User: The target is a WGR domain-containing protein from Enterobacterales.

Target sequence: MTKHDFVSFVSGELRQGAVRFSLAFNSKGEIVLHWTNKAGIRVWRILSGNRGKKPSKANLERMSNFRRWLFDARQGMEGYTQQPEQSNLS

Starting minibinder: PLDFDFDFIDLDDDEQFRRFREFVREARRRGRLRRYRRGGVVYFRFTNDYGRPAILQIDAEDFPDYLRDPRWLYWQLFDLVKHAQRRR

The predicted pose of the binder on its target:
Amino acid sequence: MTKHDFVSFVSGELRQGAVRFSLAFNSKGEIVLHWTNKAGIRVWRILSGNRGKKPSKANLERMSNFRRWLFDARQGMEGYTQQPEQSNLS
Amino acid sequence: PLDFDFDFIDLDDDEQFRRFREFVREARRRGRLRRYRRGGVVYFRFTNDYGRPAILQIDAEDFPDYLRDPRWLYWQLFDLVKHAQRRR
Repeated sequence: MTKHDFVSFVSGELRQGAVRFSLAFNSKGEIVLHWTNKAGIRVWRILSGNRGKKPSKANLERMSNFRRWLFDARQGMEGYTQQPEQSNLS
Repeated sequence: PLDFDFDFIDLDDDEQFRRFREFVREARRRGRLRRYRRGGVVYFRFTNDYGRPAILQIDAEDFPDYLRDPRWLYWQLFDLVKHAQRRR
């Protein structure tokens, strides 16, 4: 999954009202994005697979990228919902 | 009720894997586990005995890899069922 694809996906879900995004390794060392959709359903998506019970070196590096990309996508959406000085109380 | 005791299961153990596979088959038969594909994503929706759903998404491009190793897929389904049956 490219940066563009990930950011587009997260931004699209945020626009739909999705909340509580988090990244984690699951019990098989896969990279998983979790969120709650607008219907209140907990959803997750496997972003990068793994074989074994611990994350591979590649997945450890990919996780750092996904964490940065999630931060950037959240900051962009928070910037949209918080206008400077006029509506920063939300 | 369609419950499974998940506290101490290891799907790498062949007997436990077979028992969980049977649980999944029964869950599908009862309509508690559904698989569908939409927009290049494979969805697994599991609904617990109280009607609470949870959803797992797998990219359709990656899904064949899970089918090639069914134990790997069943680990994902186990996480889905365990999460849906977890109490908050």

Expert: Every structure and outcome here is a computed prediction, unconfirmed by experiment.

User: The first step makes G39D and A54P in the binder. Loop residue G39 has no lasting target contact, while A54 in strand 3 rests on target W44. Does this variant outperform the starting design?

Expert: No, it is predicted to underperform, and it has no reliable placement on the target. Proline may distort strand 3, which pairs with a target strand through backbone hydrogen bonds, though G39D could also contribute.

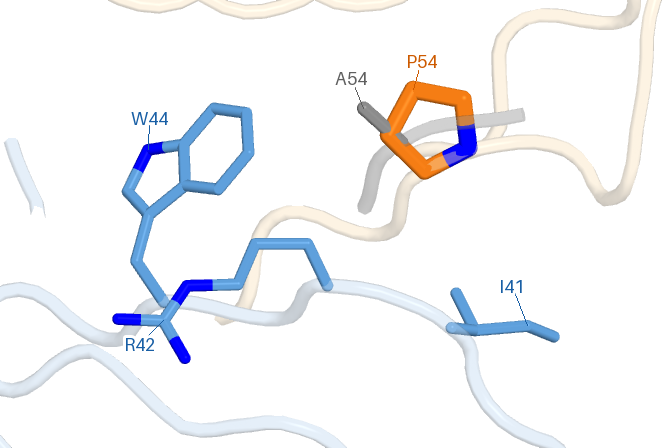
A54P beside target I41, R42 and W44, with the old side chain gray, the new one orange and target residues blue. These views use one predicted model apiece and draw its polar contacts as dashes; the discussion ignores those that don't recur across predictions.

User: Next are Q57D and I58M in strand 3. Q57 lies against target W35, V43 and R45 and forms backbone hydrogen bonds with W44 and I46; I58 touches target I46. Is binding better or worse?

Expert: Worse, by prediction, with the binder's position uncertain. Aspartate is shorter than glutamine and may cover this largely nonpolar patch poorly, but its effect cannot be separated from methionine's.

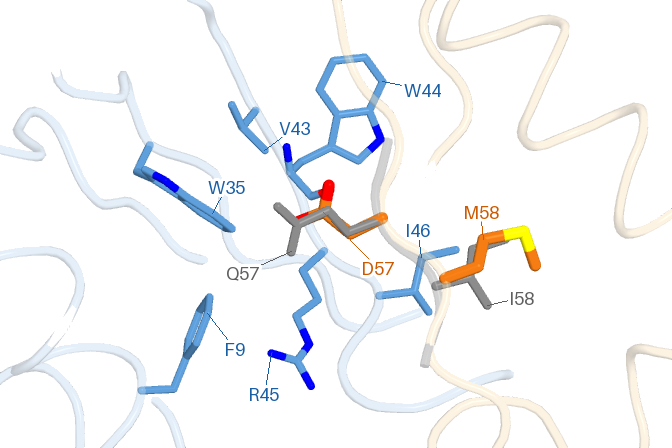
Q57D and I58M laid onto the earlier pose, near target W35, V43, R45 and I46.

User: Binder R45 in strand 2 grazes target I41, and D79 in helix 3 grazes target N26, S27 and W44. Does binding get worse or better with R45K and D79H?

Expert: Most likely worse, as modelled. No clear bound arrangement emerges, and such faint original contacts do not explain the loss.

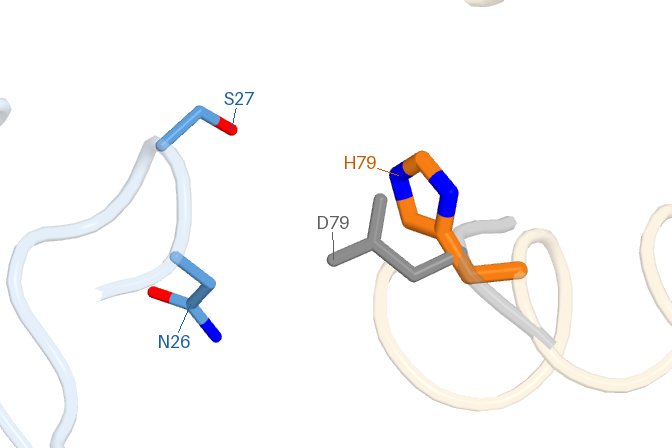
D79H beside target N26 and S27.

User: Say the binder takes R45V at that same position, plus W72Y. W72 in helix 3 leans on target E30 and R51 and hydrogen-bonds to E30. Gain, loss or no real change?

Expert: A predicted loss, without a dependable docking position. Tyrosine may not reach target E30 with suitable geometry, although removing binder R45 may matter too.

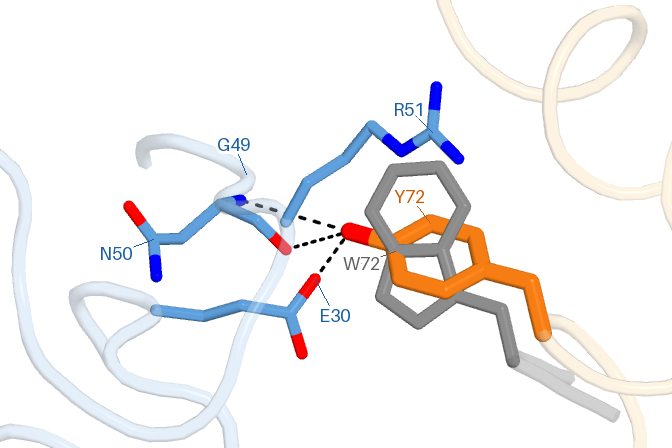
W72Y near target E30, N50 and R51.

User: V41 in binder strand 2 brushes target R45, and L56 in strand 3 sits against target W44 and I46. Are V41Y and L56F tolerated without loss of affinity?

Expert: No, predicted affinity falls, and the new contacts are unclear. One possibility is that a rigid phenyl ring fits poorly in the space leucine fills.

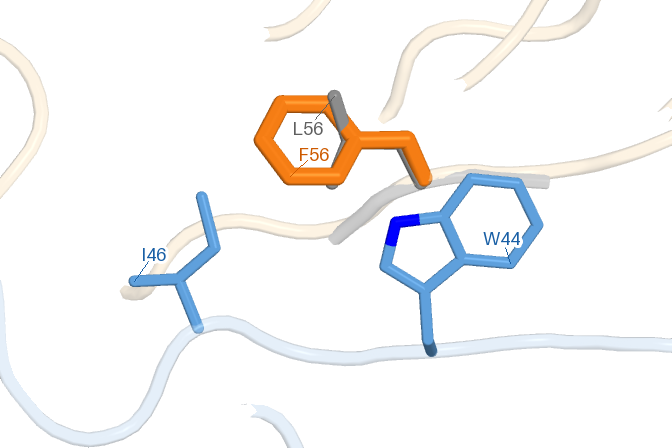
L56F overlaid on the earlier pose, beside target W44 and I46.

User: This step pairs D12Q with Q57D. Binder loop residue D12 lightly touches target K28 and K53, while Q57 covers target W35, V43 and R45. Gain, loss or no change?

Expert: A large predicted loss, with no trustworthy placement. Both variants carrying Q57D fall behind, casting suspicion on it, and D12Q also removes a negative charge near two target lysines.

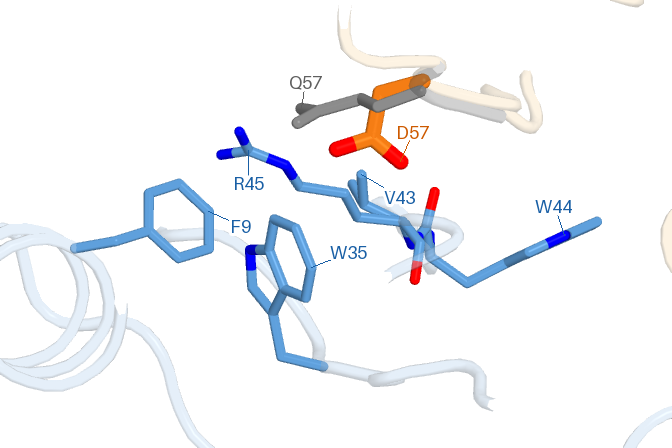
Q57D laid onto the earlier pose, near target W35, V43 and R45.

User: Binder I58 and Y66, in helix 2, both touch target I46, and Y66 hydrogen-bonds to target E30. Is it correct that I58E with Y66T outperforms the starting design?

Expert: No, it is predicted to underperform badly, and the complex is poorly defined. The pair probably strips nonpolar cover from target I46, and threonine is likely too short to reach E30.

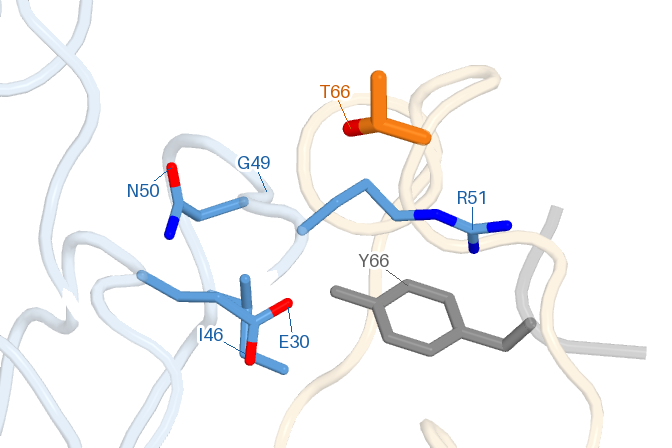
Y66T overlaid on the earlier pose, near target E30, I46 and R51.

User: In binder helix 3, W75 rests on target K28, and H83 on target R42 and W44. Do W75H and H83P leave binding better or worse?

Expert: Better in the prediction, so this becomes the best design so far. H75 still meets target K28, while P83 has no persistent contact. These contacts do not explain the gain, and neither mutation can be credited alone.

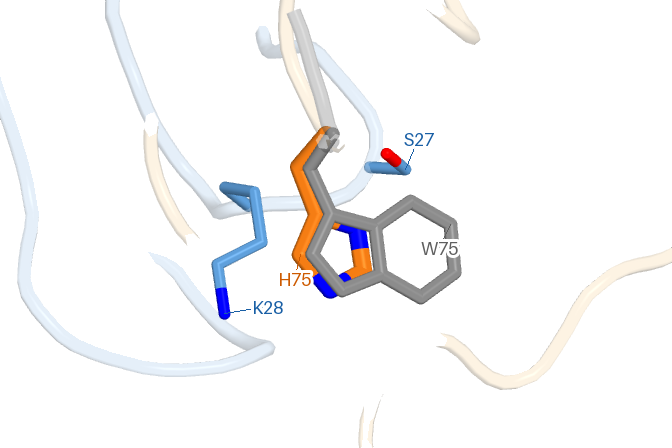
W75H beside target S27 and K28.

User: On that new background come D59W and D65F. D59 in strand 3 forms a salt bridge with target R45, and D65 in helix 2 skims target R51. Does binding get worse or better?

Expert: Much worse is the expectation, with no convincing bound position. Two negative charges near target arginines disappear, and losing the salt bridge is a plausible cause.

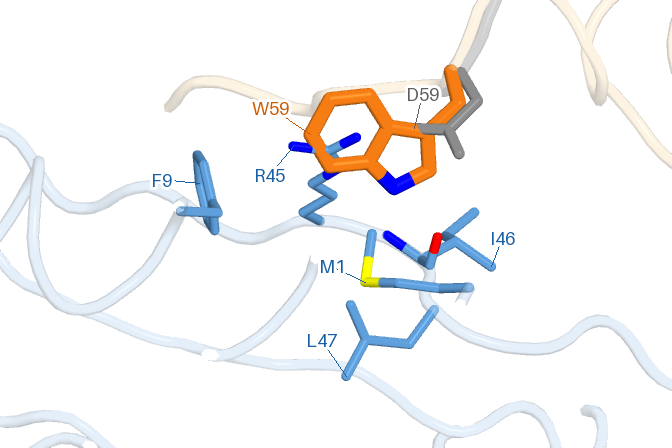
D59W laid onto the earlier pose, near target M1, F9 and R45.

User: Say those two binder aspartates, facing target R45 and R51, instead become small residues through D59A and D65S. Gain, loss or no real change?

Expert: A large computed loss, and again the placement is uncertain. Small replacements fare badly just as bulky ones do, which points to missing charge more than crowding.

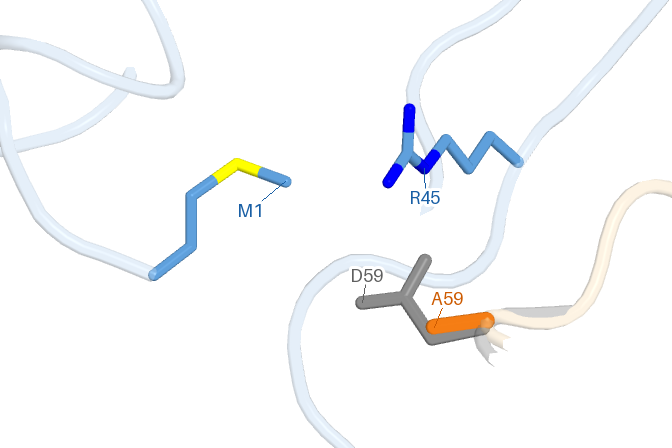
D59A overlaid on the earlier pose, beside target M1 and R45.

User: Binder P53 in strand 3 touches target I41. W72 now lies against target K28, E30 and R51, hydrogen-bonding to E30. Are P53A and W72R tolerated without loss of affinity?

Expert: Yes, and predicted affinity even improves, so both are carried forward. A53 keeps the contact with target I41, and R72 trades tryptophan's packing for a salt bridge with target E30. Charge pairing may help, as may a more regular strand without proline; this step cannot distinguish them.

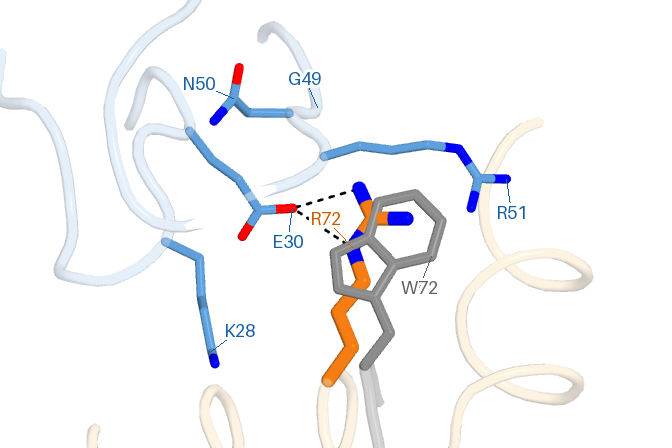
W72R near target K28, E30 and R51.

User: In binder helix 3, H75 touches target K28, while Q76 hydrogen-bonds to target E30 and rests on I46. Gain, loss or no change from H75W and Q76K?

Expert: A large predicted loss, leaving no reliable picture of the complex. The starting design docks with W75, so Q76K seems the likelier cause. Lysine cannot both donate and accept hydrogen bonds as glutamine does, and it adds positive charge near binder R72.

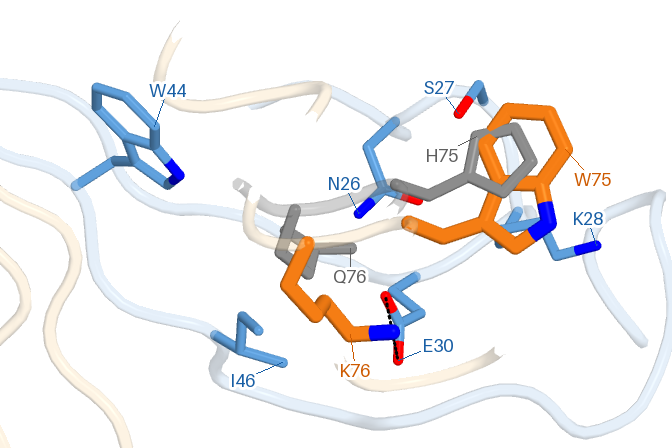
Q76K and H75W near target N26, K28, E30 and I46.

User: Binder L80 in helix 3 contacts target W44, and loop residue R87 just reaches target R42. Does L80V with R87E outperform the best design so far?

Expert: Yes, it is predicted to, and both mutations stay. V80 still touches target W44, while E87 has no stable contact. Elsewhere, binder Q76 gains a hydrogen bond to target N26, and P83 settles against target W44. The smaller valine may let the helix sit closer, though neither mutation is tested alone.

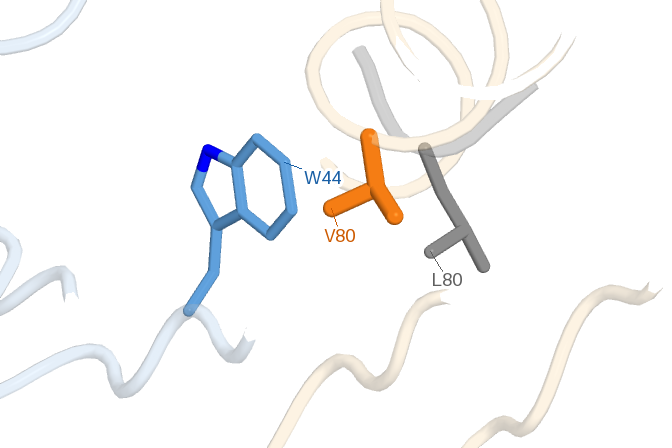
L80V beside target W44.

User: Binder R37 in strand 1 has no regular target partner, and Q57 still covers target W35, V43 and R45. Do R37E and Q57E leave binding better or worse?

Expert: Worse, as computed. E57 keeps glutamine's contacts and adds a salt bridge with target R45, and E37 stays unengaged, but binder L56 loses contact with target W44. The added charge pair may not repay that lost packing.

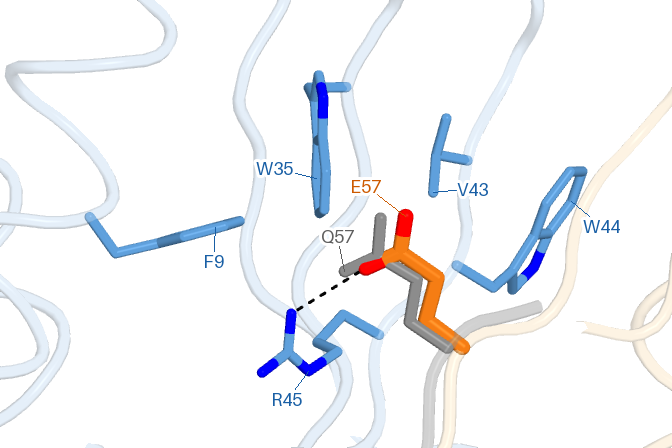
Q57E near target W35, V43, W44 and R45.

User: Binder V41 is in marginal contact with target R45, as D79 is with target N26, S27 and W44. Does binding get worse or better with V41Y and D79N?

Expert: Most likely worse, the prediction says. Y41 lies against target R45 and hydrogen-bonds to it, while N79 stays peripheral. However, binder L56 leaves target W44, and Q57 loses target V43 and its backbone bond to I46. The new contact may come at the expense of the strand pairing.

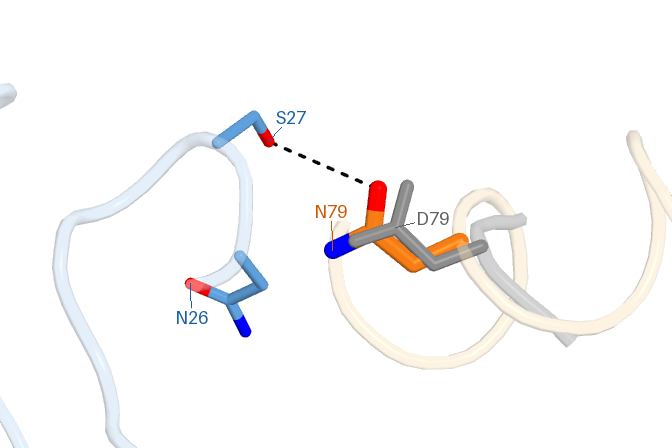
D79N beside target N26 and S27.

User: Say the binder gets V41D and I58W, where V41 skims target R45 and I58 rests on target I46. Gain, loss or no real change?

Expert: A large predicted loss. D41 forms no salt bridge, W58 still touches target I46, and binder A54 gains target W44. But Q57 loses target W35 and V43, and Y66 loses target I46, suggesting that the bulky tryptophan displaces its neighbours.

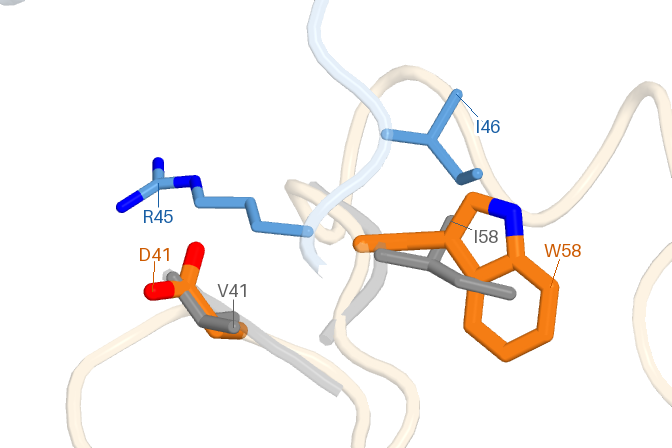
I58W and V41D beside target R45 and I46.

User: Binder I55 in strand 3 nestles against target I41 and V43, with backbone bonds to R42 and W44. Q57 spans target W35, V43 and R45. Are I55S and Q57E tolerated without loss of affinity?

Expert: No, modelled affinity drops sharply. The backbone bonds survive, binder A53 adds one to target R42, and E57 forms a salt bridge with target R45. Yet S55 loses target I41 and V43, E57 misses W35, and binder L56 leaves W44. Since Q57E costs less when paired with R37E, isoleucine's nonpolar packing probably matters.

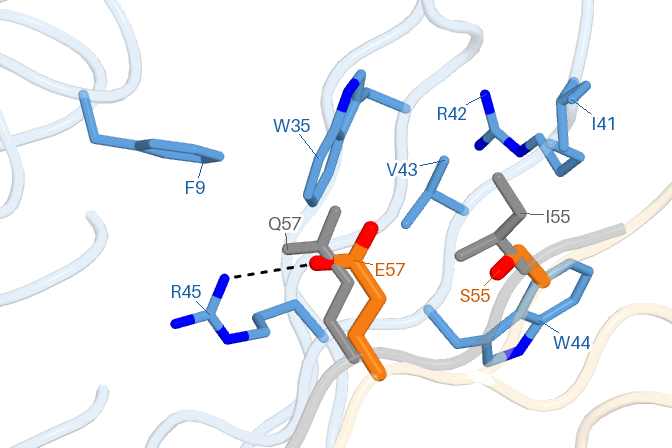
Q57E and I55S near target W35, I41, V43 and R45.

User: Binder I55 covers target I41 and V43, and D79 brushes target N26, S27 and W44. Gain, loss or no change from I55E and D79G?

Expert: A large computed loss. E55 keeps the backbone bonds and target V43 but loses I41, and G79 only grazes W44. Binder A54 gains target W44 while L56 loses it. A charge probably suits this nonpolar patch poorly, and glycine may loosen helix 3.

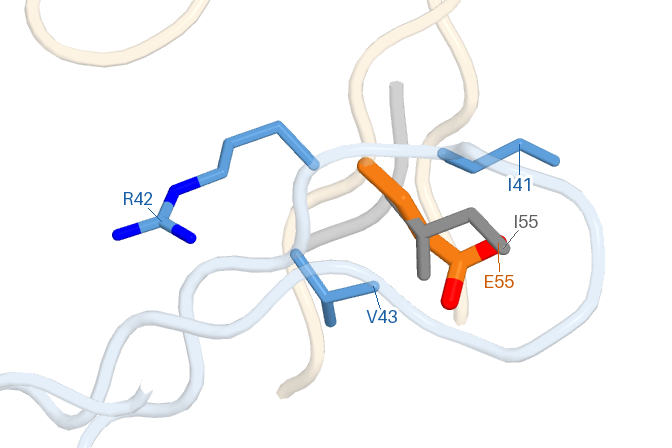
I55E beside target I41, R42 and V43.

User: Binder L56 sits against target W44 and I46, and D59 pairs with target R45. Does L56Y with D59E outperform the best design so far?

Expert: No, it is predicted to fall far behind, with no credible docking position. As with L56F, an aromatic ring may crowd the site. Glutamate keeps the charge at binder position 59, but its extra length could misalign the salt bridge.

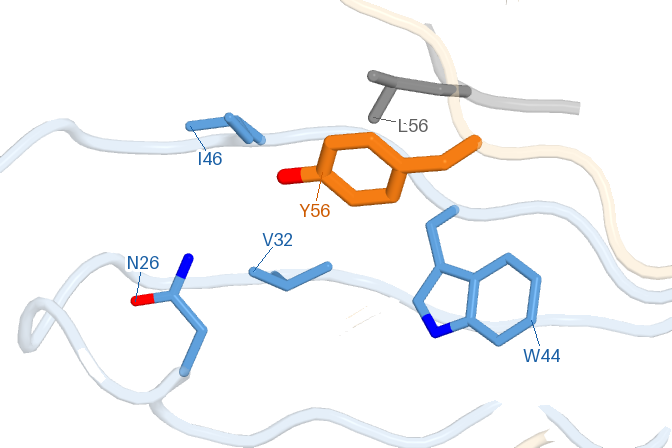
L56Y near target N26, V32, W44 and I46.

User: Which design is best overall?

Expert: The one carrying P53A, W72R, W75H, L80V, H83P and R87E. It is predicted to bind far better than the start, with a confidently modelled interface.

Its sequence: PLDFDFDFIDLDDDEQFRRFREFVREARRRGRLRRYRRGGVVYFRFTNDYGRAAILQIDAEDFPDYLRDPRRLYHQLFDVVKPAQRER

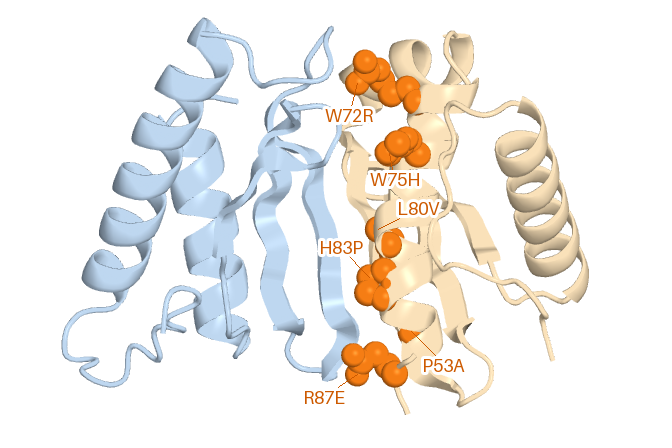
The final complex, with the target pale blue, the binder pale orange and side chains that differ from the start as orange spheres.

User: What does this target want from a binder?

Expert: The predictions favor a strand that pairs with the backbone of target R42, W44 and I46 and covers the nearby nonpolar side chains. That means branched aliphatic residues at binder positions 55, 56 and 58, and neutral glutamine at 57. Around this core they favor complementary charges: binder D59 against target R45, R72 against target E30, and D12, which in the final design forms salt bridges with target K28 and K53. Binder Y66 and Q76 both hydrogen-bond to target E30 while covering I46, and compact V80 and P83 meet target W44.

Because the mutations come in pairs, these individual preferences remain inferences. The predictions argue against proline at binder position 54, polar residues at 55, aromatics at 56 or 58, acids at 57 or 58, lysine at 76 and replacing D59. They also disfavor adding a salt bridge or hydrogen bond at the cost of packing along the paired strand.